Engineer: A lone tryptophan sits on a strand at the edge of this otherwise largely helical site, on a DUF3240 domain-containing protein from a Rhodocyclaceae bacterium. Our binder is a nanobody, and numbering is sequential along each chain.

The target: MSSTRHNACLKLILPSALEEQVIDHLLRHPEGVGPFLAYRADGHGRPGSIASSGEQVRGRAARVVVEIQLDAGRAPALVAGLKAELPNADIAWWLTPLMDSGDFS

The starting nanobody: QVQLQESGGGLVQAGGSLRLSCAASGITSINGALAWYRQTPGKQRERIAIILDDGYTGYVDSVKGRFTISRDDAKNTMYLQMNSLIPEDTAVYYCNLTLALDNKVRDFWGRGTQVTVSS

The predicted pose of the binder on its target:
Amino acid sequence: MSSTRHNACLKLILPSALEEQVIDHLLRHPEGVGPFLAYRADGHGRPGSIASSGEQVRGRAARVVVEIQLDAGRAPALVAGLKAELPNADIAWWLTPLMDSGDFS
Amino acid sequence: QVQLQESGGGLVQAGGSLRLSCAASGITSINGALAWYRQTPGKQRERIAIILDDGYTGYVDSVKGRFTISRDDAKNTMYLQMNSLIPEDTAVYYCNLTLALDNKVRDFWGRGTQVTVSS
Repeated sequence: MSSTRHNACLKLILPSALEEQVIDHLLRHPEGVGPFLAYRADGHGRPGSIASSGEQVRGRAARVVVEIQLDAGRAPALVAGLKAELPNADIAWWLTPLMDSGDFS
Repeated sequence: QVQLQESGGGLVQAGGSLRLSCAASGITSINGALAWYRQTPGKQRERIAIILDDGYTGYVDSVKGRFTISRDDAKNTMYLQMNSLIPEDTAVYYCNLTLALDNKVRDFWGRGTQVTVSS
């Protein structure tokens, strides 16, 4: 049995309303995609991304960050597929290399 | 530069069929997402079908079961088979390619092809 070591981390920063759709997309397209997790964050520094009146008053945007270990070569196609399915979605992304990864199995 | 060209549009009677093609040039392979959109006058462009690089397809309800999207990666061409056409399918049909190039995710659009369904 082979173990895939993922060499990159893709972060997606998205409005909470899109969390389910993005998670469903990742589960539907698992090739080259490792474990991922989602957590809440407040977004700063992005004019025009603040949508709710509460967010507009505080100058912060409630976001979900989905953090994905994956093969770096997979990331371009994954991001292109997400954009094609959700072309007007307020999603930001960045990709960083992973020096190493694993679990205790 | 990447260019997309639609073909196969025209006039057809209700109940008939058309096959649209979208040929991509200026690229060695399409490693991305392909979609068909349509637009009627005075309305926003609507995505009606999508096909991803892993073969996943999706359709809006109004065309599900009647339209089939497919791709031929060897020819850099996408197709839309349109069956059981109704007058409400009359629109300009656009092909769309979303692709990662030069470390950026980019959209490319065709110029559109007119489909007219008469009663």

How do they meet?

Analyst: No binder here has been made or assayed, so structures and outcomes alike are predictions. The binder's CDR3 lies along a target helix, with A100 on P76, T98 on A80, K83 and A84, and D107 in a salt bridge with K83. Its V105 reaches V79, K83 and that tryptophan, W93. In CDR2, L52, D54 and Y56 gather around target H29, and I50 rests on A84 and E85. Framework R47 hydrogen bonds to the backbone of those same two target residues.

Engineer: Each step is compared with the parent, the best design so far. What does V105L do in CDR3?

Analyst: It is a predicted loss. Valine fits against target V79, K83 and W93, whereas the leucine variant has no reliable docking. The longer, differently branched side chain may fit poorly there, but that is an inference. V105 stays.

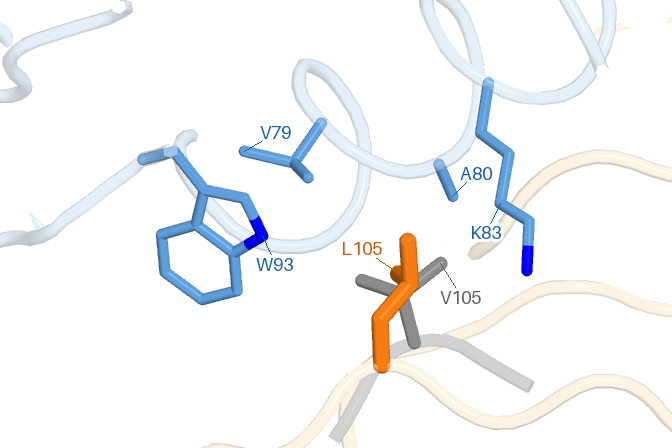
V105L near target V79, A80, K83 and W93, with the old side chain gray, the new one orange and the target's residues blue. Only one of the repeated predictions is pictured each time, with dashes for its possible hydrogen bonds; the discussion ignores those that don't recur across predictions.

Engineer: And A100V, in the same loop?

Analyst: Predicted binding is improved. Alanine reaches only target P76, while valine extends to V79 and W93, plausibly covering more of this nonpolar patch. Elsewhere, binder D53 gains a salt bridge with target R74, D54 settles against H29, and V105 gives up V79. This becomes the parent.

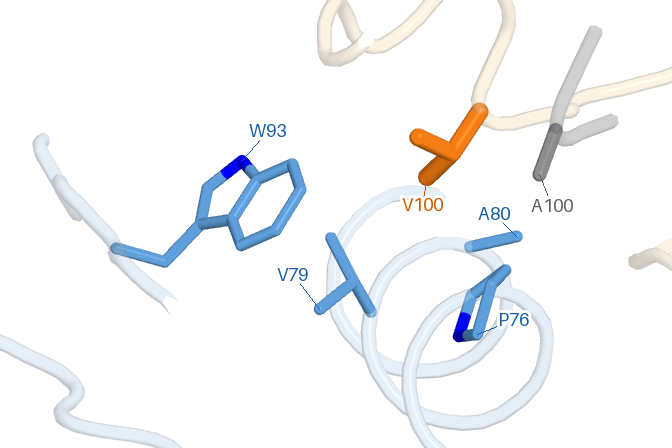
A100V beside target P76, V79, A80 and W93.

Engineer: What about T28S in the binder's CDR1?

Analyst: Predicted binding is essentially unchanged. Neither threonine nor serine stays in contact with the target, so the missing methyl group probably has little to affect. The parent stands.

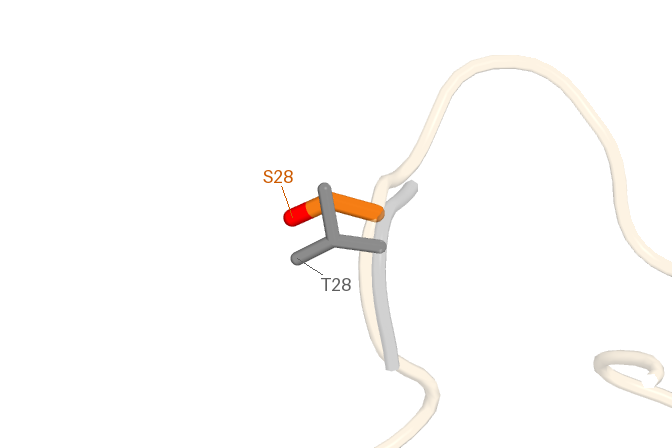
T28S, with no target residue near enough to draw.

Engineer: How do I50S, D53S and V100M fare together?

Analyst: They bring a large predicted loss, and no trustworthy pose emerges. In the parent, I50 leans on target A84 and E85, D53 pairs with R74, and V100 covers P76, V79 and W93. The serines remove nonpolar bulk and a charge, while methionine puts a flexible chain in place of a compact one. Any could be responsible, and none is kept.

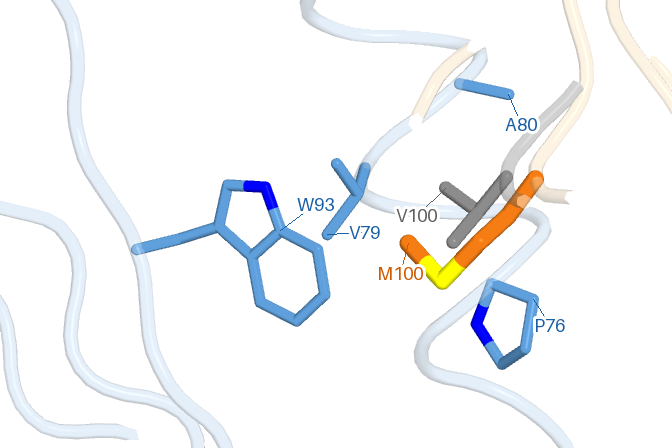
V100M with target P76, V79, A80 and W93.

Engineer: Take N31H, D53T, D54E and T98A.

Analyst: The calculation strongly disfavors the set and cannot place it with confidence. Binder N31 only grazes target A77, but the others have clearer roles. Threonine cannot replace D53's charge against R74, glutamate lengthens the side chain that hydrogen bonds to H29, and alanine offers less surface to A80 and K83. Their costs can't be separated, and the parent remains.

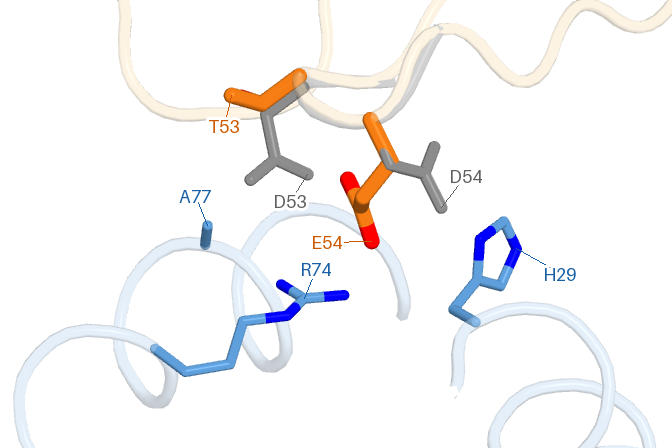
D54E and D53T laid onto the parent's pose, with target H29, R74 and A77.

Engineer: What happens with N31D, L52F and T98V?

Analyst: A large predicted gain. Leucine at binder position 52 meets only target H29, whereas phenylalanine spans H25, H29, G81 and E85. Glycine has no side chain, so G81 plausibly leaves room for a flat ring. V98 swaps a hydroxyl for a methyl and adds A84 to its contacts with A80 and K83. D31, like the asparagine, just brushes A77. Binder I50 loses E85, and D107 loses its salt bridge to K83. Better packing seems to outweigh those losses, though no single change can be credited. All three enter the new parent.

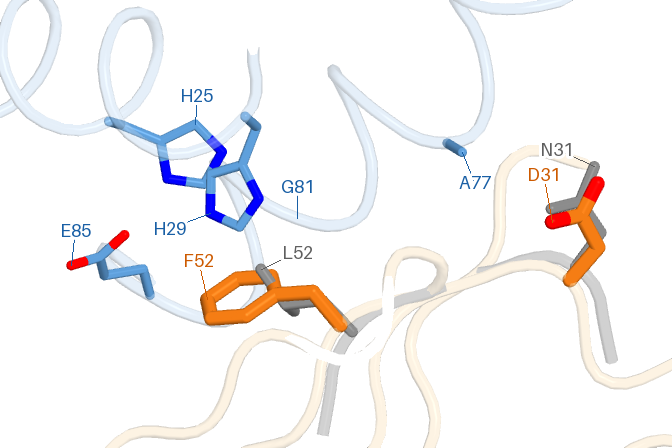
L52F and N31D among target H25, H29, A77, G81 and E85.

Engineer: Then F52R alone?

Analyst: It is predicted to bind far worse, with no dependable pose. Arginine might seem a partner for target E85, but it replaces a ring lying across H25, H29, G81 and E85 with a flexible, charged chain. This spot appears to want nonpolar packing, and F52 stays.

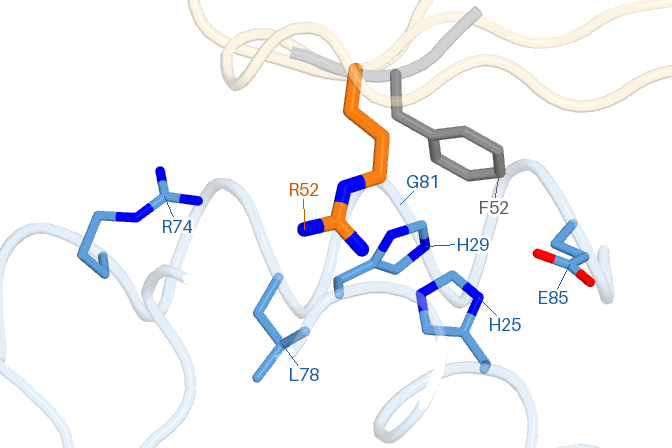
F52R with target H25, H29, R74, L78, G81 and E85.

Engineer: What does T28S do on this parent?

Analyst: Again, predicted binding is about the same. Binder position 28 has no lasting target contact with either side chain, and the change is not adopted.

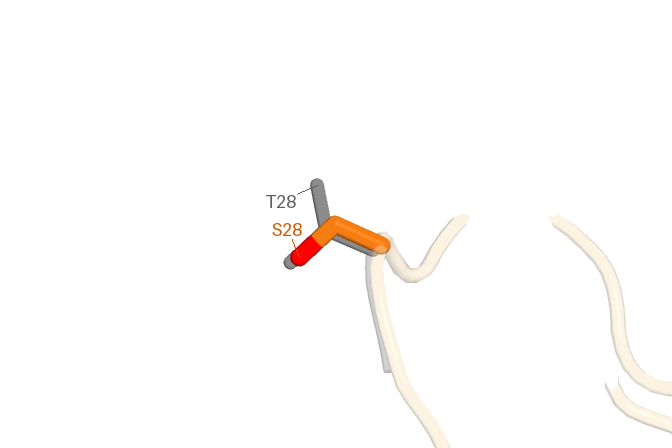
T28S in CDR1, with no target residue in drawing range.

Engineer: How about D31Q, Y56D and L99E?

Analyst: Predicted binding is reduced, and the nanobody docks differently. Binder Y56 rests on target R28 and H29, but D56 instead forms a salt bridge with R74. Positions 31 and 99 lose their faint touches on A77 and A80. A new charge pair evidently doesn't ensure a better design, perhaps because the aromatic packing is gone. The parent is retained.

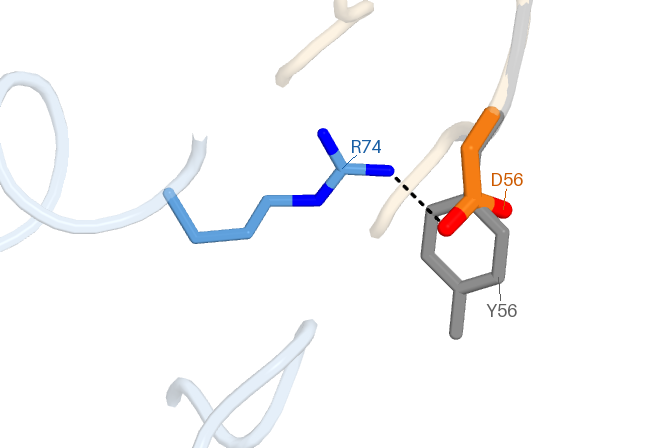
Y56D and target R74, with the old binder laid onto the new pose.

Engineer: And L101I in CDR3?

Analyst: The calculation is indifferent to it. Although next to binder V100, neither leucine nor isoleucine holds a contact with the target. L101 stays.

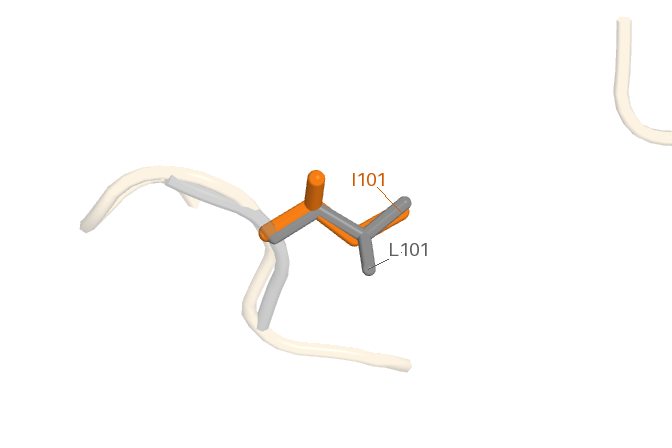
L101I, with no target residue close enough to show.

Engineer: Suppose we combine F52L, V100L and V105I.

Analyst: That is a large predicted loss, and the pose shifts. L52 meets target A77 and G81, leaving both histidines and E85. L100 keeps P76 and picks up A72 but abandons V79 and W93, which I105 now covers along with A75 and P76. Binder R47 loses its hold on E85, and D53 leaves A77. New contacts from R47, I50 and V98 apparently don't compensate. Every swap is conservative, which suggests that shape matters as well as hydrophobicity. None carries forward.

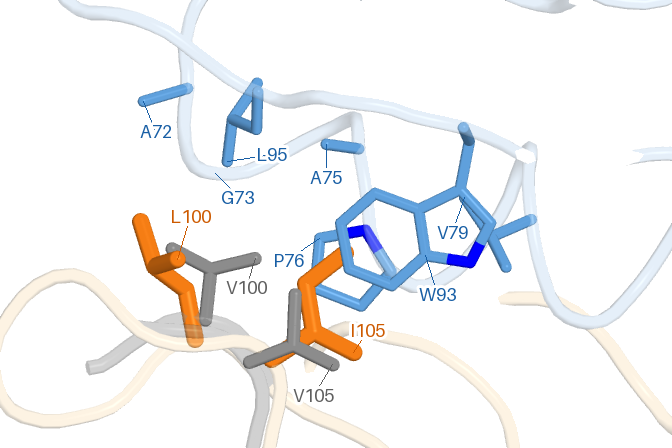
V100L and V105I, with the old binder laid onto the new pose, beside target A72, G73, A75, P76, V79, W93 and L95.

Engineer: What of G58S in CDR2?

Analyst: Predicted binding holds level. The added hydroxyl finds no steady partner on the target, and the glycine has none either. The parent is unchanged.

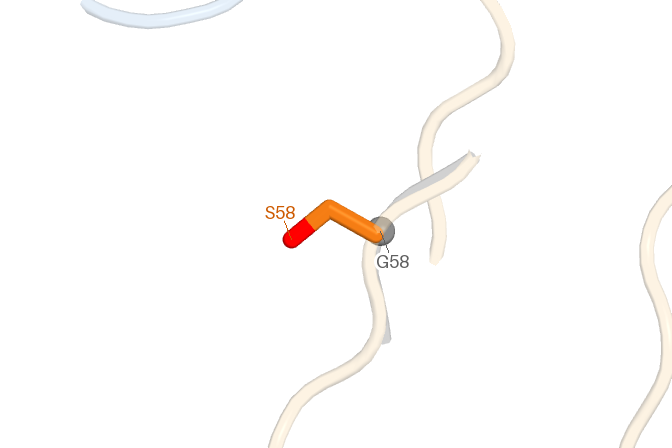
G58S, with no target residue near enough to include.

Engineer: Where do D31P, F52I, D53N and D54S lead?

Analyst: To much worse predicted binding, without a credible pose. The binder loses the ring over target G81, the charge facing R74 and the carboxylate bonded to H29. Proline also constrains CDR1 near target A77. With so much disturbed, no single cause stands out, and the set is dropped.

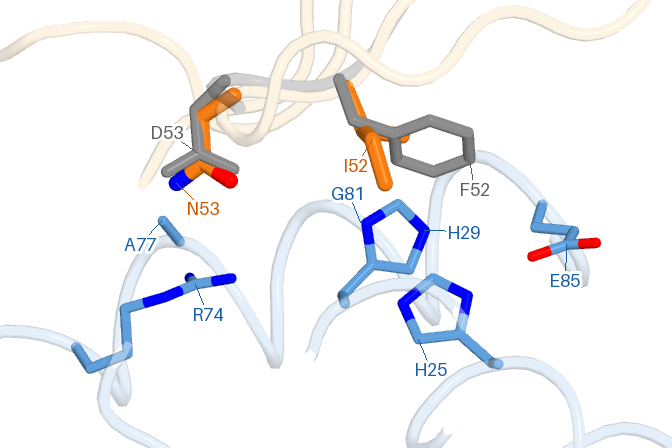
F52I and D53N laid onto the parent's pose, with target H25, H29, R74, A77, G81 and E85.

Engineer: And G32R, D53Q and N103E?

Analyst: The calculation disfavors them. Q53 still lies against target A77 but, being neutral, loses the salt bridge with R74. Binder positions 32 and 103 only skim A80 and W93, before and after, while D31 moves closer to P76 and A77. The missing charge pair is the likeliest cause, though it isn't isolated. We keep the parent.

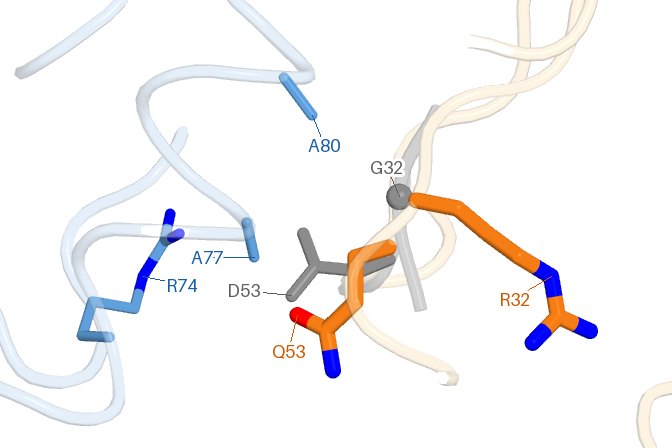
D53Q and G32R near target R74, A77 and A80.

Engineer: What comes of T28S, I30R, L99K and K104R?

Analyst: A predicted gain. Binder positions 28, 30 and 104 have no steady target contact before or after, and 99 merely grazes target A80 with either side chain. Two nonpolar residues become positively charged, but the contacts don't explain the result. All four carry forward into the new parent.

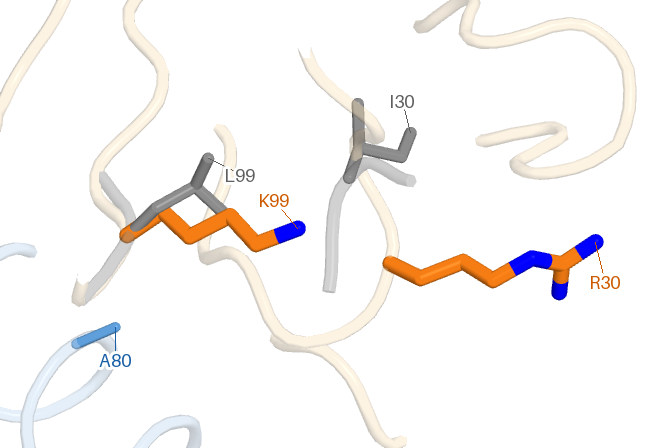
L99K and I30R, with target A80.

Engineer: How do D31K, F52Y, D53N and D54E compare with that?

Analyst: Predicted binding is sharply reduced, and the placement is uncertain. Tyrosine keeps the ring but adds a hydroxyl that may be hard to accommodate near target H25, H29, G81 and E85. N53 lacks the charge for R74, E54 alters the reach to H29, and K31 reverses a charge beside P76, A77 and A80. Tyrosine alone can't be blamed. The parent stands.

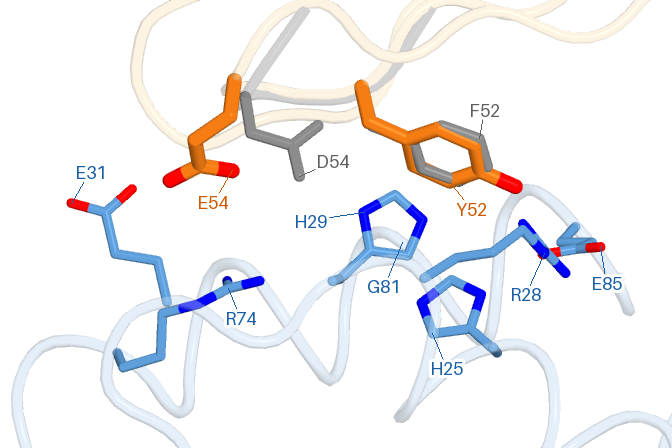
F52Y and D54E laid onto the parent's pose, with target H25, R28, H29, E31, R74, G81 and E85.

Engineer: What about D31F, F52M and K99W?

Analyst: This variant is predicted to bind far worse. M52 retains target H29 and G81 but loses H25 and E85. The new rings at binder positions 31 and 99 hardly reach A77 and A80, so aromatic bulk at the rim doesn't seem to replace the ring at 52. None is kept.

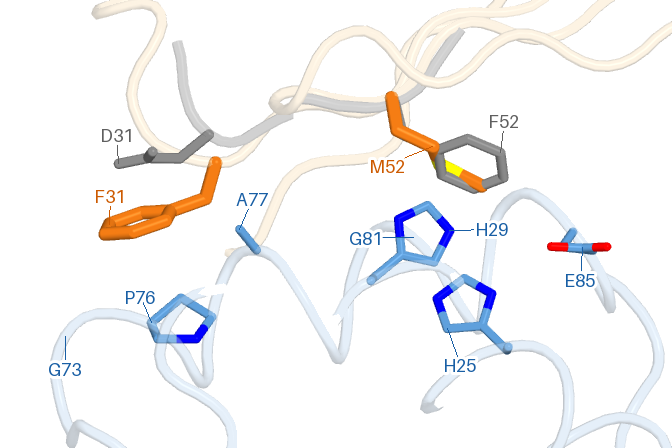
F52M and D31F with target H25, H29, G73, P76, A77, G81 and E85.

Engineer: And I50V, D54T and V100W?

Analyst: The result is a predicted loss. The shorter V50 nearly lets go of target A84. T54 keeps the hydrogen bond to H29 and packs against it, and W100 adds A75 to P76, V79 and W93. Binder V105 regains V79, and D107 its salt bridge with K83. Looser packing at 50 or crowding at 100 might outweigh these additions, but the contacts don't settle it. The parent remains.

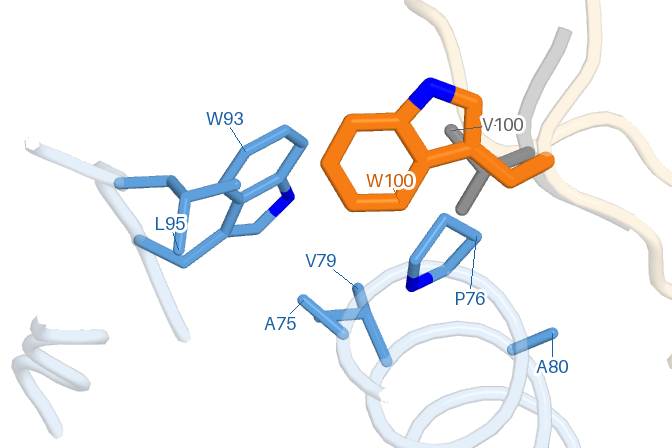
V100W against target A75, P76, V79, A80, W93 and L95.

Engineer: Which design is best overall?

Analyst: The one carrying T28S, I30R, N31D, L52F, T98V, L99K, A100V and K104R. It is predicted to bind far better than the start, with a confidently modelled interface.

Its sequence: QVQLQESGGGLVQAGGSLRLSCAASGISSRDGALAWYRQTPGKQRERIAIIFDDGYTGYVDSVKGRFTISRDDAKNTMYLQMNSLIPEDTAVYYCNLVKVLDNRVRDFWGRGTQVTVSS

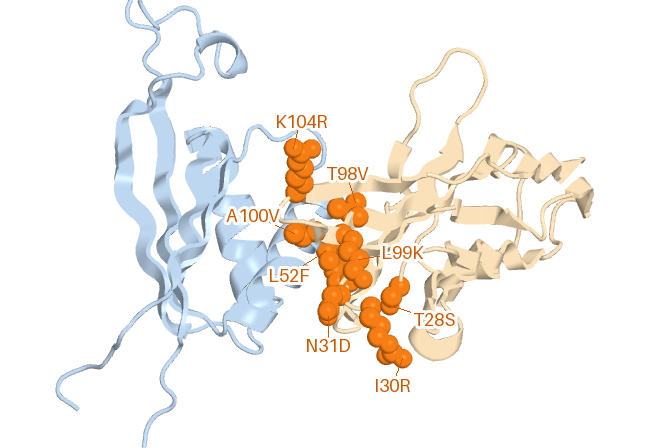
The whole final complex, with the target pale blue, the binder pale orange and side chains that differ from the start as orange spheres.

Engineer: So what does this target want from a binder?

Analyst: The predictions favor a phenylalanine at binder position 52, lying across target H25, H29, G81 and E85. They favor compact valines in CDR3: V98 on A80, K83 and A84, V100 on P76, V79 and W93, and V105 on K83 and W93. Around these, the favored design has D53's negative charge facing target R74, a hydrogen bond from position 54 to H29, Y56's ring on R28 and H29, I50's bulk on A84, and R47 bonded to the backbone of A84 and E85.

The calculation argues against arginine at 52 and, at least on the starting design, leucine at 105. Other replacements of F52, neutral residues at 53 and side chains larger than valine at 100 also accompany predicted losses, though always alongside other changes. Conservative swaps away from the interface make little predicted difference on their own, and extra contacts are no guarantee of a predicted gain.